A protein surface that mixes greasy side chains with acids and bases poses an awkward problem: a binder must displace water without leaving charges stranded. This site, on a lipocalin/cytosolic fatty-acid binding domain-containing protein from Octopus, is such a surface, and the binder is a nanobody.

Target sequence: MDVFLGKWIEIKEDVESYRQFIDKIGVPKEIAEKILKYTGFFELQEDGDLFKATTGYVEDPSLTRTYRFKMNETFTDTDNFGQKFTLVCKVEGGKCYDKCTNYYNQATIESVREVVGDTLIVTTTCDGQTMVSKFKKQ

Starting nanobody: EVQLVESGGGLVQPGRSLTLSCAASGFLFNIDYLGWYRQAPGKQRELVAAILWDFLVYADSVKGRFTISRDNAKNSIYLQMNSLRPEDTALYYCAARDQSLQKTYWGQGTQVTVSS

Here is the predicted structure of the unmutated complex.
């Protein structure tokens, strides 16, 4: 778990793959353009027996959100643009597994997070379509 | 609680340089995010440059020409603007965000006009 803690900034590599994935899950056009243009960031911290995740975009600090949650416990909240989601996070075998439901097109979105050196690799799958996003540790 | 005051704007010829300063009324080293934004008449405010932690971001239109920096001893943020163009004409604002308070502070702005 400790390897996932800290400050992470998005590495923009394959914008078209990301665009295709965002379109598949039904994100509105105006929001999709911001997600693709803006550089995402997050910080993951321990907060007592909870985890605290602060997420946002460098280009617009007003889009910053903070979440408090427990591993293996489902929670419902809203994303940086006000869209509802349901999420559960699990750690197993040195990887983080996320399952997101009740988001835009209502399809199940699954992610696997793995830290390799100072790079976080996030592989996200929805209905058999997969994209990869990466973050650099700060 | 944090107040930001920009200075250093003015009228300059194309190709010249200008340095903007932003003085803060609080400690900047407690602030995760520092940025410069600009707004031209009839347009939306846009990011020019930002510092998040140790990460620097620049708008594509200013890369290689502008440099953002901070000086915690002087409690100030700077924007060095080189090779200025008429399209850089705008009202320039500085911003700071305290992530622990989830609060963003904005300055009043300083005008930069690039014209022959």
């Amino acid at each position: 778990m400790d390897v996932f803690l800290g400050k992470w900034i998005e590495i923009k590599e394959d914008v078209e793959s990301y665009r295709q994935f965002i379109d598949k899950i039904g994100v509105p056009k105006e929001i999709a353009e911001k997600i693709l243009k803006y550089t995402g960031f997050f910080e993951l911290q321990e907060d007592g027996d909870l985890f605290k995740a602060t997420t946002g975009y460098v280009e617009d600090p007003s889009l910053t959100r903070t979440y408090r949650f427990k591993m293996n416990e489902t929670f419902t909240d809203t994303d940086n643009f006000g869209q509802k989601f349901t999420l559960v996070c699990k750690v197993e075998g040195g990887k983080c597994y996320d399952k997101c439901t009740n988001y835009y097109n209502q399809a199940t979105i699954e992610s696997v997070r793995e830290v390799v050196g100072d790079t976080l690799i996030v592989t996200t799958t929805c209905d058999g379509q997969t994209m990869v996003s990466k973050f650099k540790k700060q | 609680e944090v107040q930001l005051v920009e200075s250093g704007g003015g009228l300059v010829q194309p190709g010249r340089s200008l340095t903007l300063s932003c003085a803060a009324s609080g400690f900047l080293f407690n602030i995760d995010y520092l940025g410069w934004y600009r707004q031209a008449p009839g347009k939306q405010r846009e990011l020019v440059a930002a510092i998040l932690w140790d990460f620097l971001v620049y708008a594509d239109s200013v890369k290689g020409r502008f440099t953002i920096s901070r000086d915690n001893a002087k409690n100030s943020i700077y924007l060095q603007m080189n090779s200025l163009r008429p399209e850089d004409t705008a009202l320039y604002y500085c911003a700071a965000r305290d992530q622990s308070l989830q609060k963003t502070y904005w300055g009043q702005g300083t005008q930069v006009t690039v014209s022959s």

Every structure and binding effect described here is computed rather than measured. Each variant is compared with the baseline, the best design so far. Numbering runs sequentially along each chain, not by an antibody scheme, and residues belong to the nanobody unless marked as the target's.

## Variant 1

Problem: In CDR2, Ala50 grazes target Val58 and Phe55 rests on target Ile9. In CDR3, Arg97 hydrogen-bonds to target Pro61's backbone. Are p.Ala50Phe, p.Phe55Leu and p.Arg97Trp together beneficial?

Solution: No, they are predicted to be detrimental. Phe50 and Leu55 keep those neighbours, while Trp97 meets target Thr54 and Thr64. Losing Arg97's hydrogen bond, and another from framework Tyr37, may be responsible.

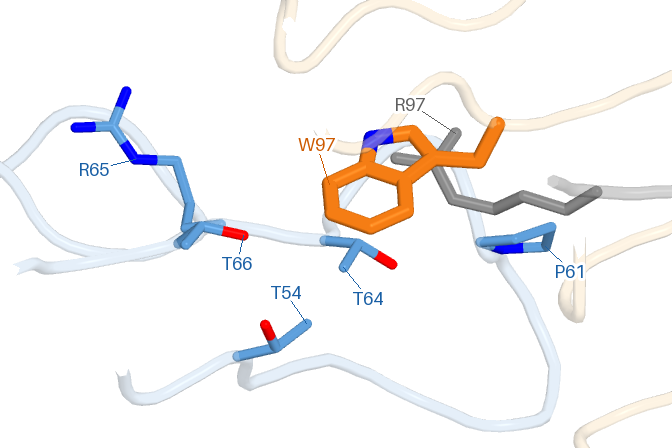
Substitution p.Arg97Trp (old side chain gray, new orange) with target Thr54, Pro61 and Thr64 (blue). The close-ups each come from a single predicted structure, whose polar contacts are dashed; the text counts only contacts that most of the models share.

## Variant 2

Problem: Ser100 in CDR3 has no steady partner. Is binding lower or higher after p.Ser100Glu?

Solution: Neither; predicted binding is essentially the same, and the baseline stays. Glu100 forms a salt bridge with target Lys52, perhaps only repaying the cost of shedding water.

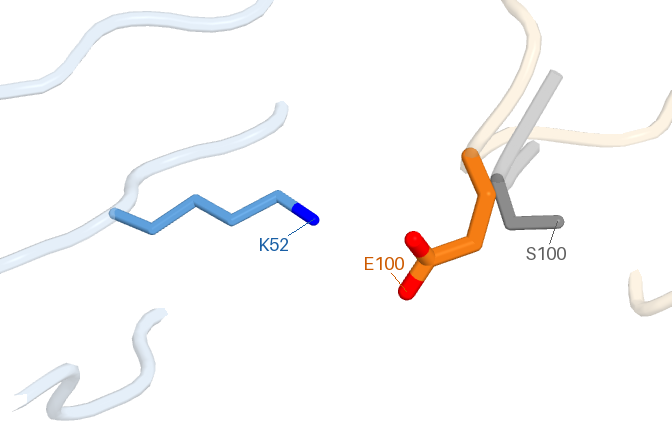
Substitution p.Ser100Glu with target Lys52.

## Variant 3

Problem: Tyr33 in CDR1 lies against target Val58 and Pro61, hydrogen-bonding to the valine's backbone. Gln99 in CDR3 brushes target Phe41 and Thr64. How should p.Tyr33Glu with p.Gln99Tyr rank?

Solution: Far below the baseline in predicted binding, with no reliable complex. Glutamate probably cannot replace tyrosine's ring and hydrogen-bond donor, though Tyr99 may contribute.

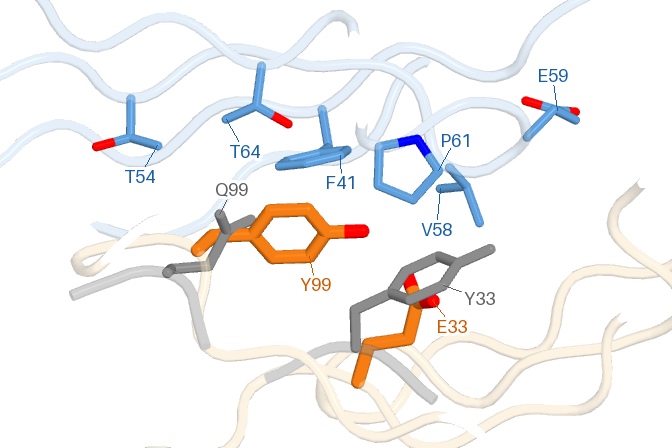
Substitutions p.Tyr33Glu and p.Gln99Tyr with target Phe41, Val58 and Pro61.

## Variant 4

Problem: Tyr33 holds target Val58 and Pro61, while Leu52 in CDR2 touches target Phe41. What are p.Tyr33Lys and p.Leu52Gln likely to do to binding?

Solution: Diminish it greatly, by prediction, leaving the nanobody's placement uncertain. Both put polar groups at nonpolar contacts, so either could be responsible.

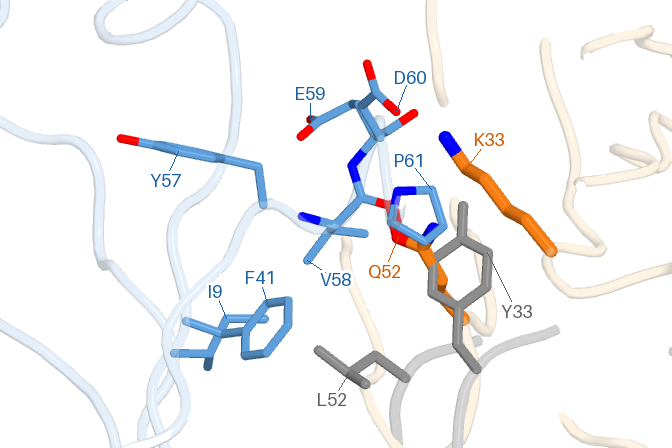
Substitutions p.Tyr33Lys and p.Leu52Gln with target Phe41, Val58 and Pro61.

## Variant 5

Problem: In CDR2, Trp53 spans target Lys7, Ile9, Phe41, Glu43 and Gln138, and Val57 meets target Val58. Can p.Trp53Ile with p.Val57Leu be regarded as beneficial?

Solution: No, the computed effect is severely detrimental, and no dependable arrangement emerges. Both replacements are hydrophobic, suggesting that size and shape matter too.

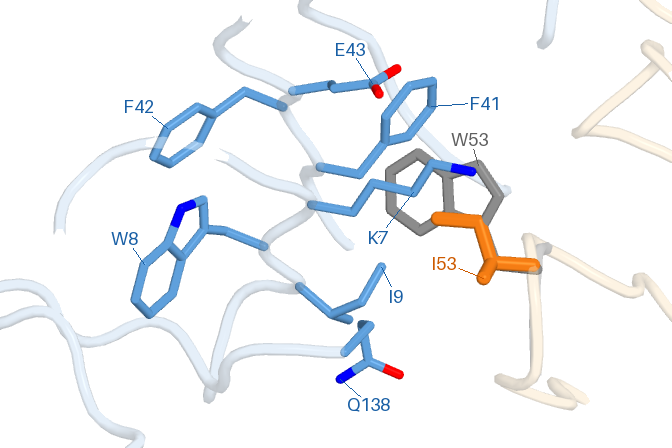
Substitution p.Trp53Ile with target Lys7, Ile9 and Phe41.

## Variant 6

Problem: Asp54 in CDR2 lacks a steady contact, Arg97 touches target Pro61 and Thr64, and Gln99 skims target Phe41. Is binding lower or higher after p.Asp54Tyr, p.Arg97Phe and p.Gln99Leu?

Solution: Predicted binding is higher, and this becomes the baseline. Tyr54 meets target Gln138, Phe97 covers target Pro61 and Ser62, and Leu99 settles on target Phe41. Asp32 also pairs with target Lys7. Added nonpolar contact plausibly helps, though no substitution can claim sole credit.

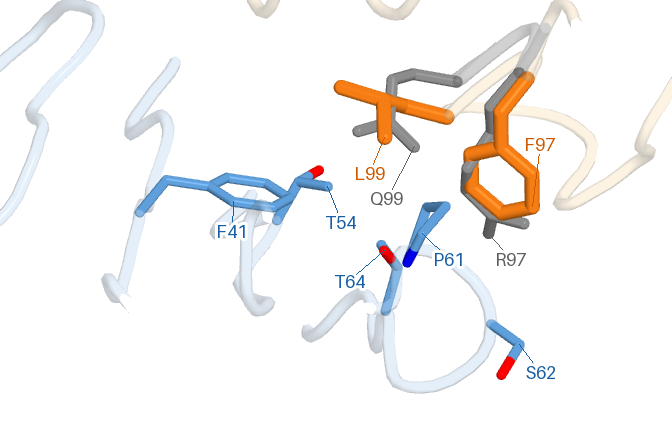
Substitutions p.Arg97Phe and p.Gln99Leu with target Phe41, Pro61 and Ser62.

## Variant 7

Problem: Leu99 now rests on target Phe41. Where should p.Leu99Thr rank?

Solution: Below the baseline in predicted binding. Thr99 only grazes target Thr54 and Thr66, and seems too short and polar to cover the aromatic ring.

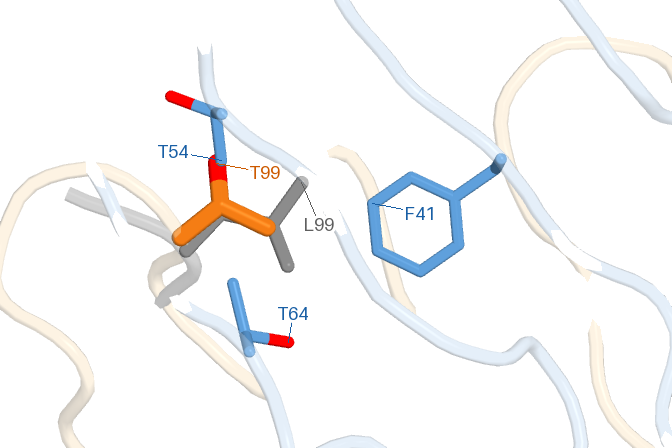
Substitution p.Leu99Thr with target Phe41, Thr54 and Thr64.

## Variant 8

Problem: Tyr54 touches target Gln138, and Ser100 scarcely reaches target Lys52. What are p.Tyr54Phe and p.Ser100Asp likely to do?

Solution: Likely nothing to modelled binding, so neither is kept. Phe54 retains the contact, suggesting the hydroxyl is dispensable, and Asp100 bridges to target Lys52 without evident benefit.

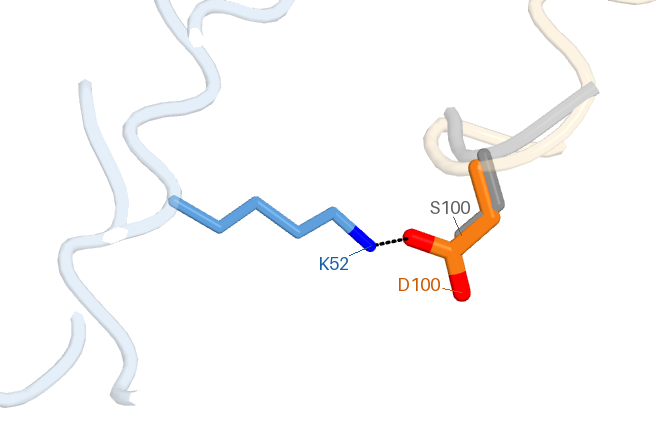
Substitution p.Ser100Asp with target Lys52.

## Variant 9

Problem: Trp53 covers the patch around target Ile9 and Phe41, while Ser100 brushes target Lys52. Are p.Trp53Ser and p.Ser100Gln beneficial?

Solution: No, they are predicted to be highly detrimental, with no trustworthy docking. Position 100 has tolerated other changes, so suspicion falls on the missing tryptophan.

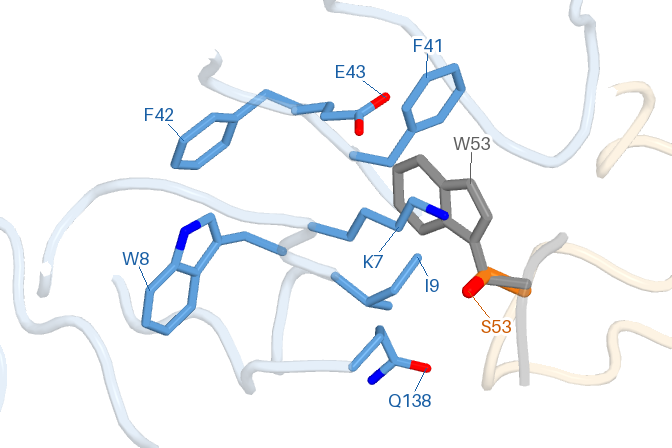
Substitution p.Trp53Ser, laid onto the baseline's pose, with target Ile9 and Phe41.

## Variant 10

Problem: Trp53's neighbours include target Glu43, and Phe97 sits on target Pro61 and Ser62. Is binding lower or higher after p.Trp53Glu and p.Phe97Leu?

Solution: Much lower, as computed, and the complex is unresolved. Trading a broad ring for an acid beside another acid is a plausible cause, although Leu97's effect is not isolated.

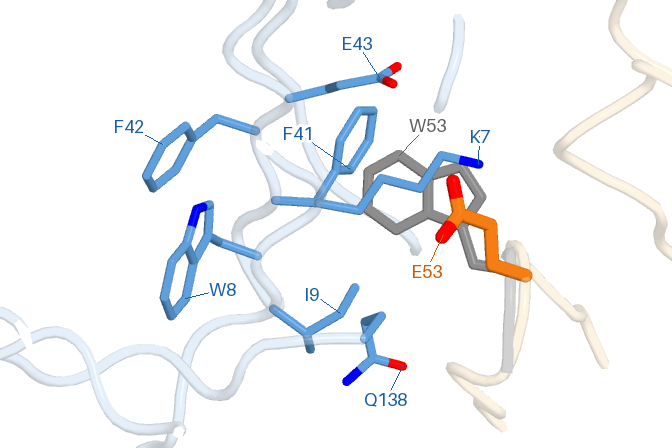
Substitution p.Trp53Glu, laid onto the baseline's pose, with target Phe41 and Glu43.

## Variant 11

Problem: Trp53 touches both target Lys7 and Glu43. How should p.Trp53Lys alone rank?

Solution: Far below the baseline in predicted binding, with no reliable placement. Together with the isoleucine, serine and glutamate variants, this suggests the patch needs tryptophan's large, flat surface.

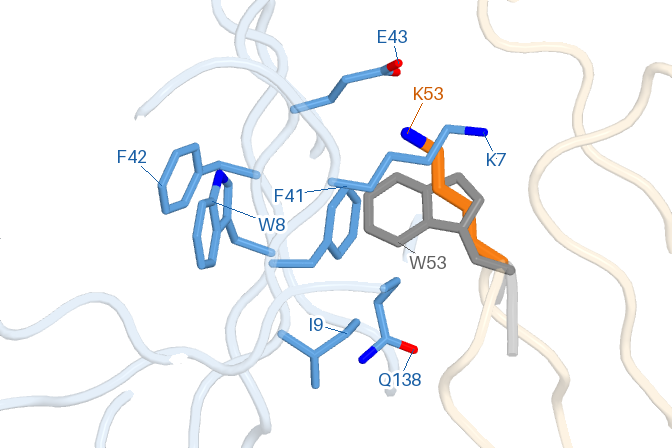
Substitution p.Trp53Lys, laid onto the baseline's pose, with target Lys7 and Glu43.

## Variant 12

Problem: Asp32 in CDR1 pairs with target Lys7 but lies near target Glu43, and Val57 touches target Val58. What might p.Asp32Tyr and p.Val57Asp do to binding?

Solution: They are expected to diminish it sharply. Tyr32 contacts target Phe41 and Thr54 and hydrogen-bonds to target Glu43, but Leu99 loses target Phe41. Asp57 sits near target Glu59, so repulsion and disturbed packing may both contribute.

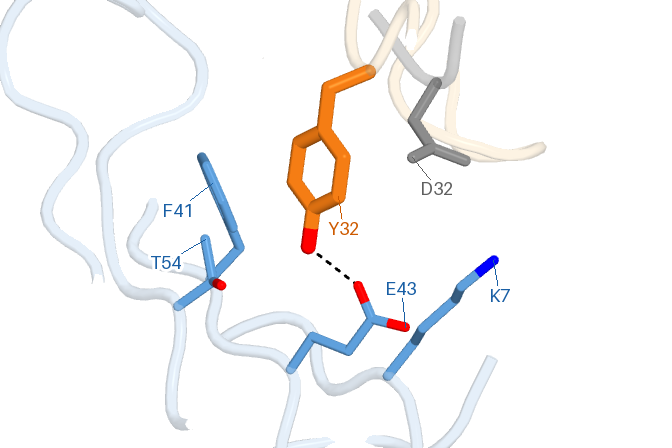
Substitution p.Asp32Tyr with target Lys7, Phe41 and Glu43.

## Variant 13

Problem: Phe97 covers target Pro61 and Ser62, Leu99 meets target Phe41, and Ser100 skims target Lys52. Are p.Phe97Ser, p.Leu99Phe and p.Ser100Asp beneficial?

Solution: No, the modelled effect is detrimental. Phe99 reaches target Phe41, Thr54 and Thr64, and Asp100 pairs with target Lys52, but Ser97 hardly reaches target Pro61. That lost packing may outweigh the gains.

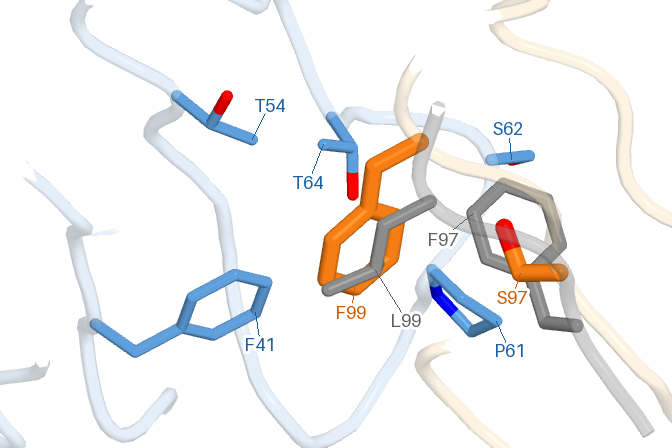
Substitutions p.Phe97Ser and p.Leu99Phe with target Phe41 and Pro61.

## Variant 14

Problem: Leu52 contacts target Ile9 and Phe41, Tyr54 meets target Gln138, and Phe55 spans target Ile9, Thr39 and Val58. Is binding lower or higher after p.Leu52Tyr, p.Tyr54Phe and p.Phe55Val?

Solution: Predicted binding is far lower, with no convincing complex. Phe54 appears tolerated in variant 8, which points to crowding at 52 or lost coverage at 55.

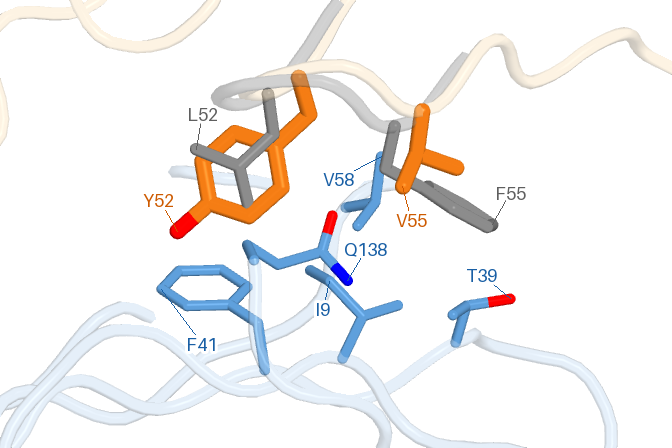
Substitutions p.Leu52Tyr and p.Phe55Val with target Ile9, Phe41 and Val58.

## Variant 15

Problem: Val57 rests on target Val58, and Ser100 brushes target Lys52. How should p.Val57Arg with p.Ser100Glu rank?

Solution: Above the baseline in predicted binding, so both carry forward. Arg57 keeps the contact and adds a salt bridge to target Glu59, while Glu100 pairs with target Lys52. Phe55 gains a backbone hydrogen bond to target Gln138, though Asp32 loses its bridge. Since Glu100 alone is neutral in variant 2, Arg57 is the likelier contributor.

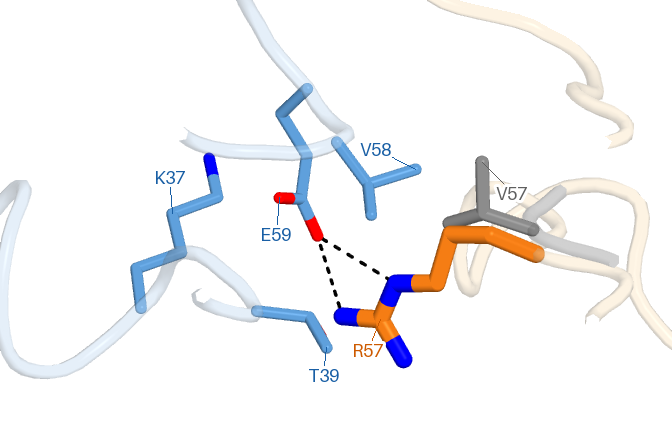
Substitution p.Val57Arg with target Thr39, Val58 and Glu59.

## Variant 16

Problem: Leu99 still lies against target Phe41. What's p.Leu99Arg likely to do to binding?

Solution: Diminish it greatly, the prediction says. Arg99 forms a salt bridge with target Glu43, but Asp32 also ends up near that acid. The new pair apparently cannot replace leucine's hydrophobic contact.

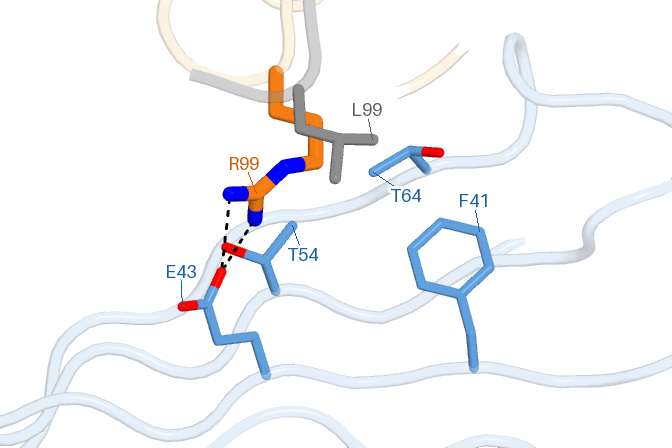
Substitution p.Leu99Arg with target Phe41 and Glu43.

## Variant 17

Problem: Phe97 now touches target Pro61 and Thr64. Can p.Phe97Ile be regarded as beneficial?

Solution: Yes, it is predicted to be beneficial and is kept. Ile97 contacts only target Pro61, while Asp32 regains target Lys7 and Glu100 nestles against target Lys52. A compact side chain may let its neighbours settle, but other contacts are lost, so the explanation is incomplete.

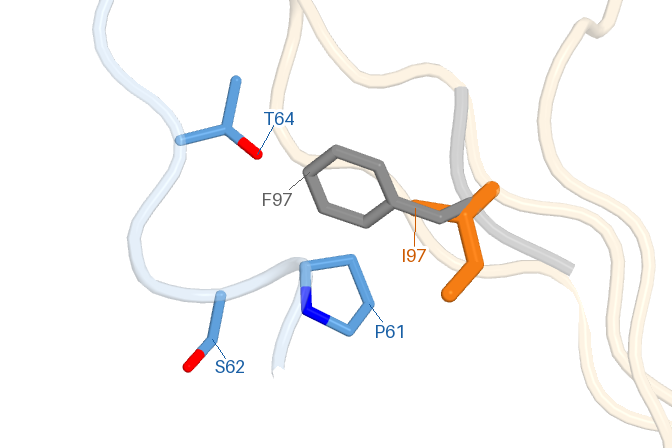
Substitution p.Phe97Ile with target Pro61, Ser62 and Thr64.

## What the target wants

Variant 17 is the best design overall, with predicted binding far above the start. It carries p.Asp54Tyr, p.Val57Arg, p.Arg97Ile, p.Gln99Leu and p.Ser100Glu.

Final nanobody: EVQLVESGGGLVQPGRSLTLSCAASGFLFNIDYLGWYRQAPGKQRELVAAILWYFLRYADSVKGRFTISRDNAKNSIYLQMNSLRPEDTALYYCAAIDLELQKTYWGQGTQVTVSS

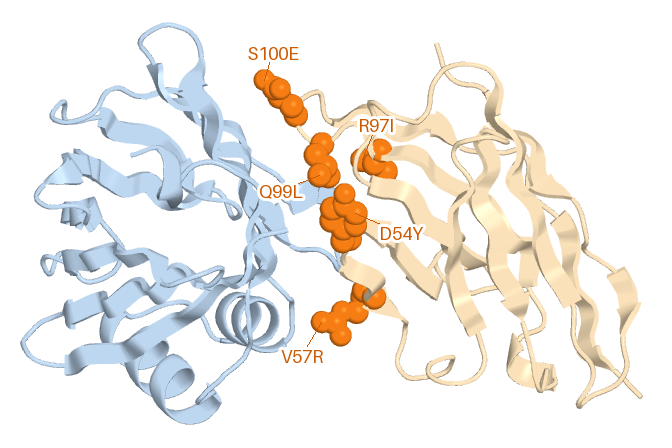
The final complex, with target pale blue, nanobody pale orange and side chains that differ from the start as orange spheres.

The predictions favor a hydrophobic centre: tryptophan at 53 over target Ile9 and Phe41, leucine at 99 against target Phe41, and isoleucine at 97 on target Pro61. They also favor keeping Tyr33, Leu52 and Phe55, with an aromatic ring at 54, though that evidence comes from combined substitutions.

Around this centre they favor complementary charge, most plausibly Arg57 facing target Glu59, while an acid at 100 does little alone. They disfavor small or charged replacements for Trp53, polar residues at 99, and any salt bridge bought by giving up the packing on target Phe41.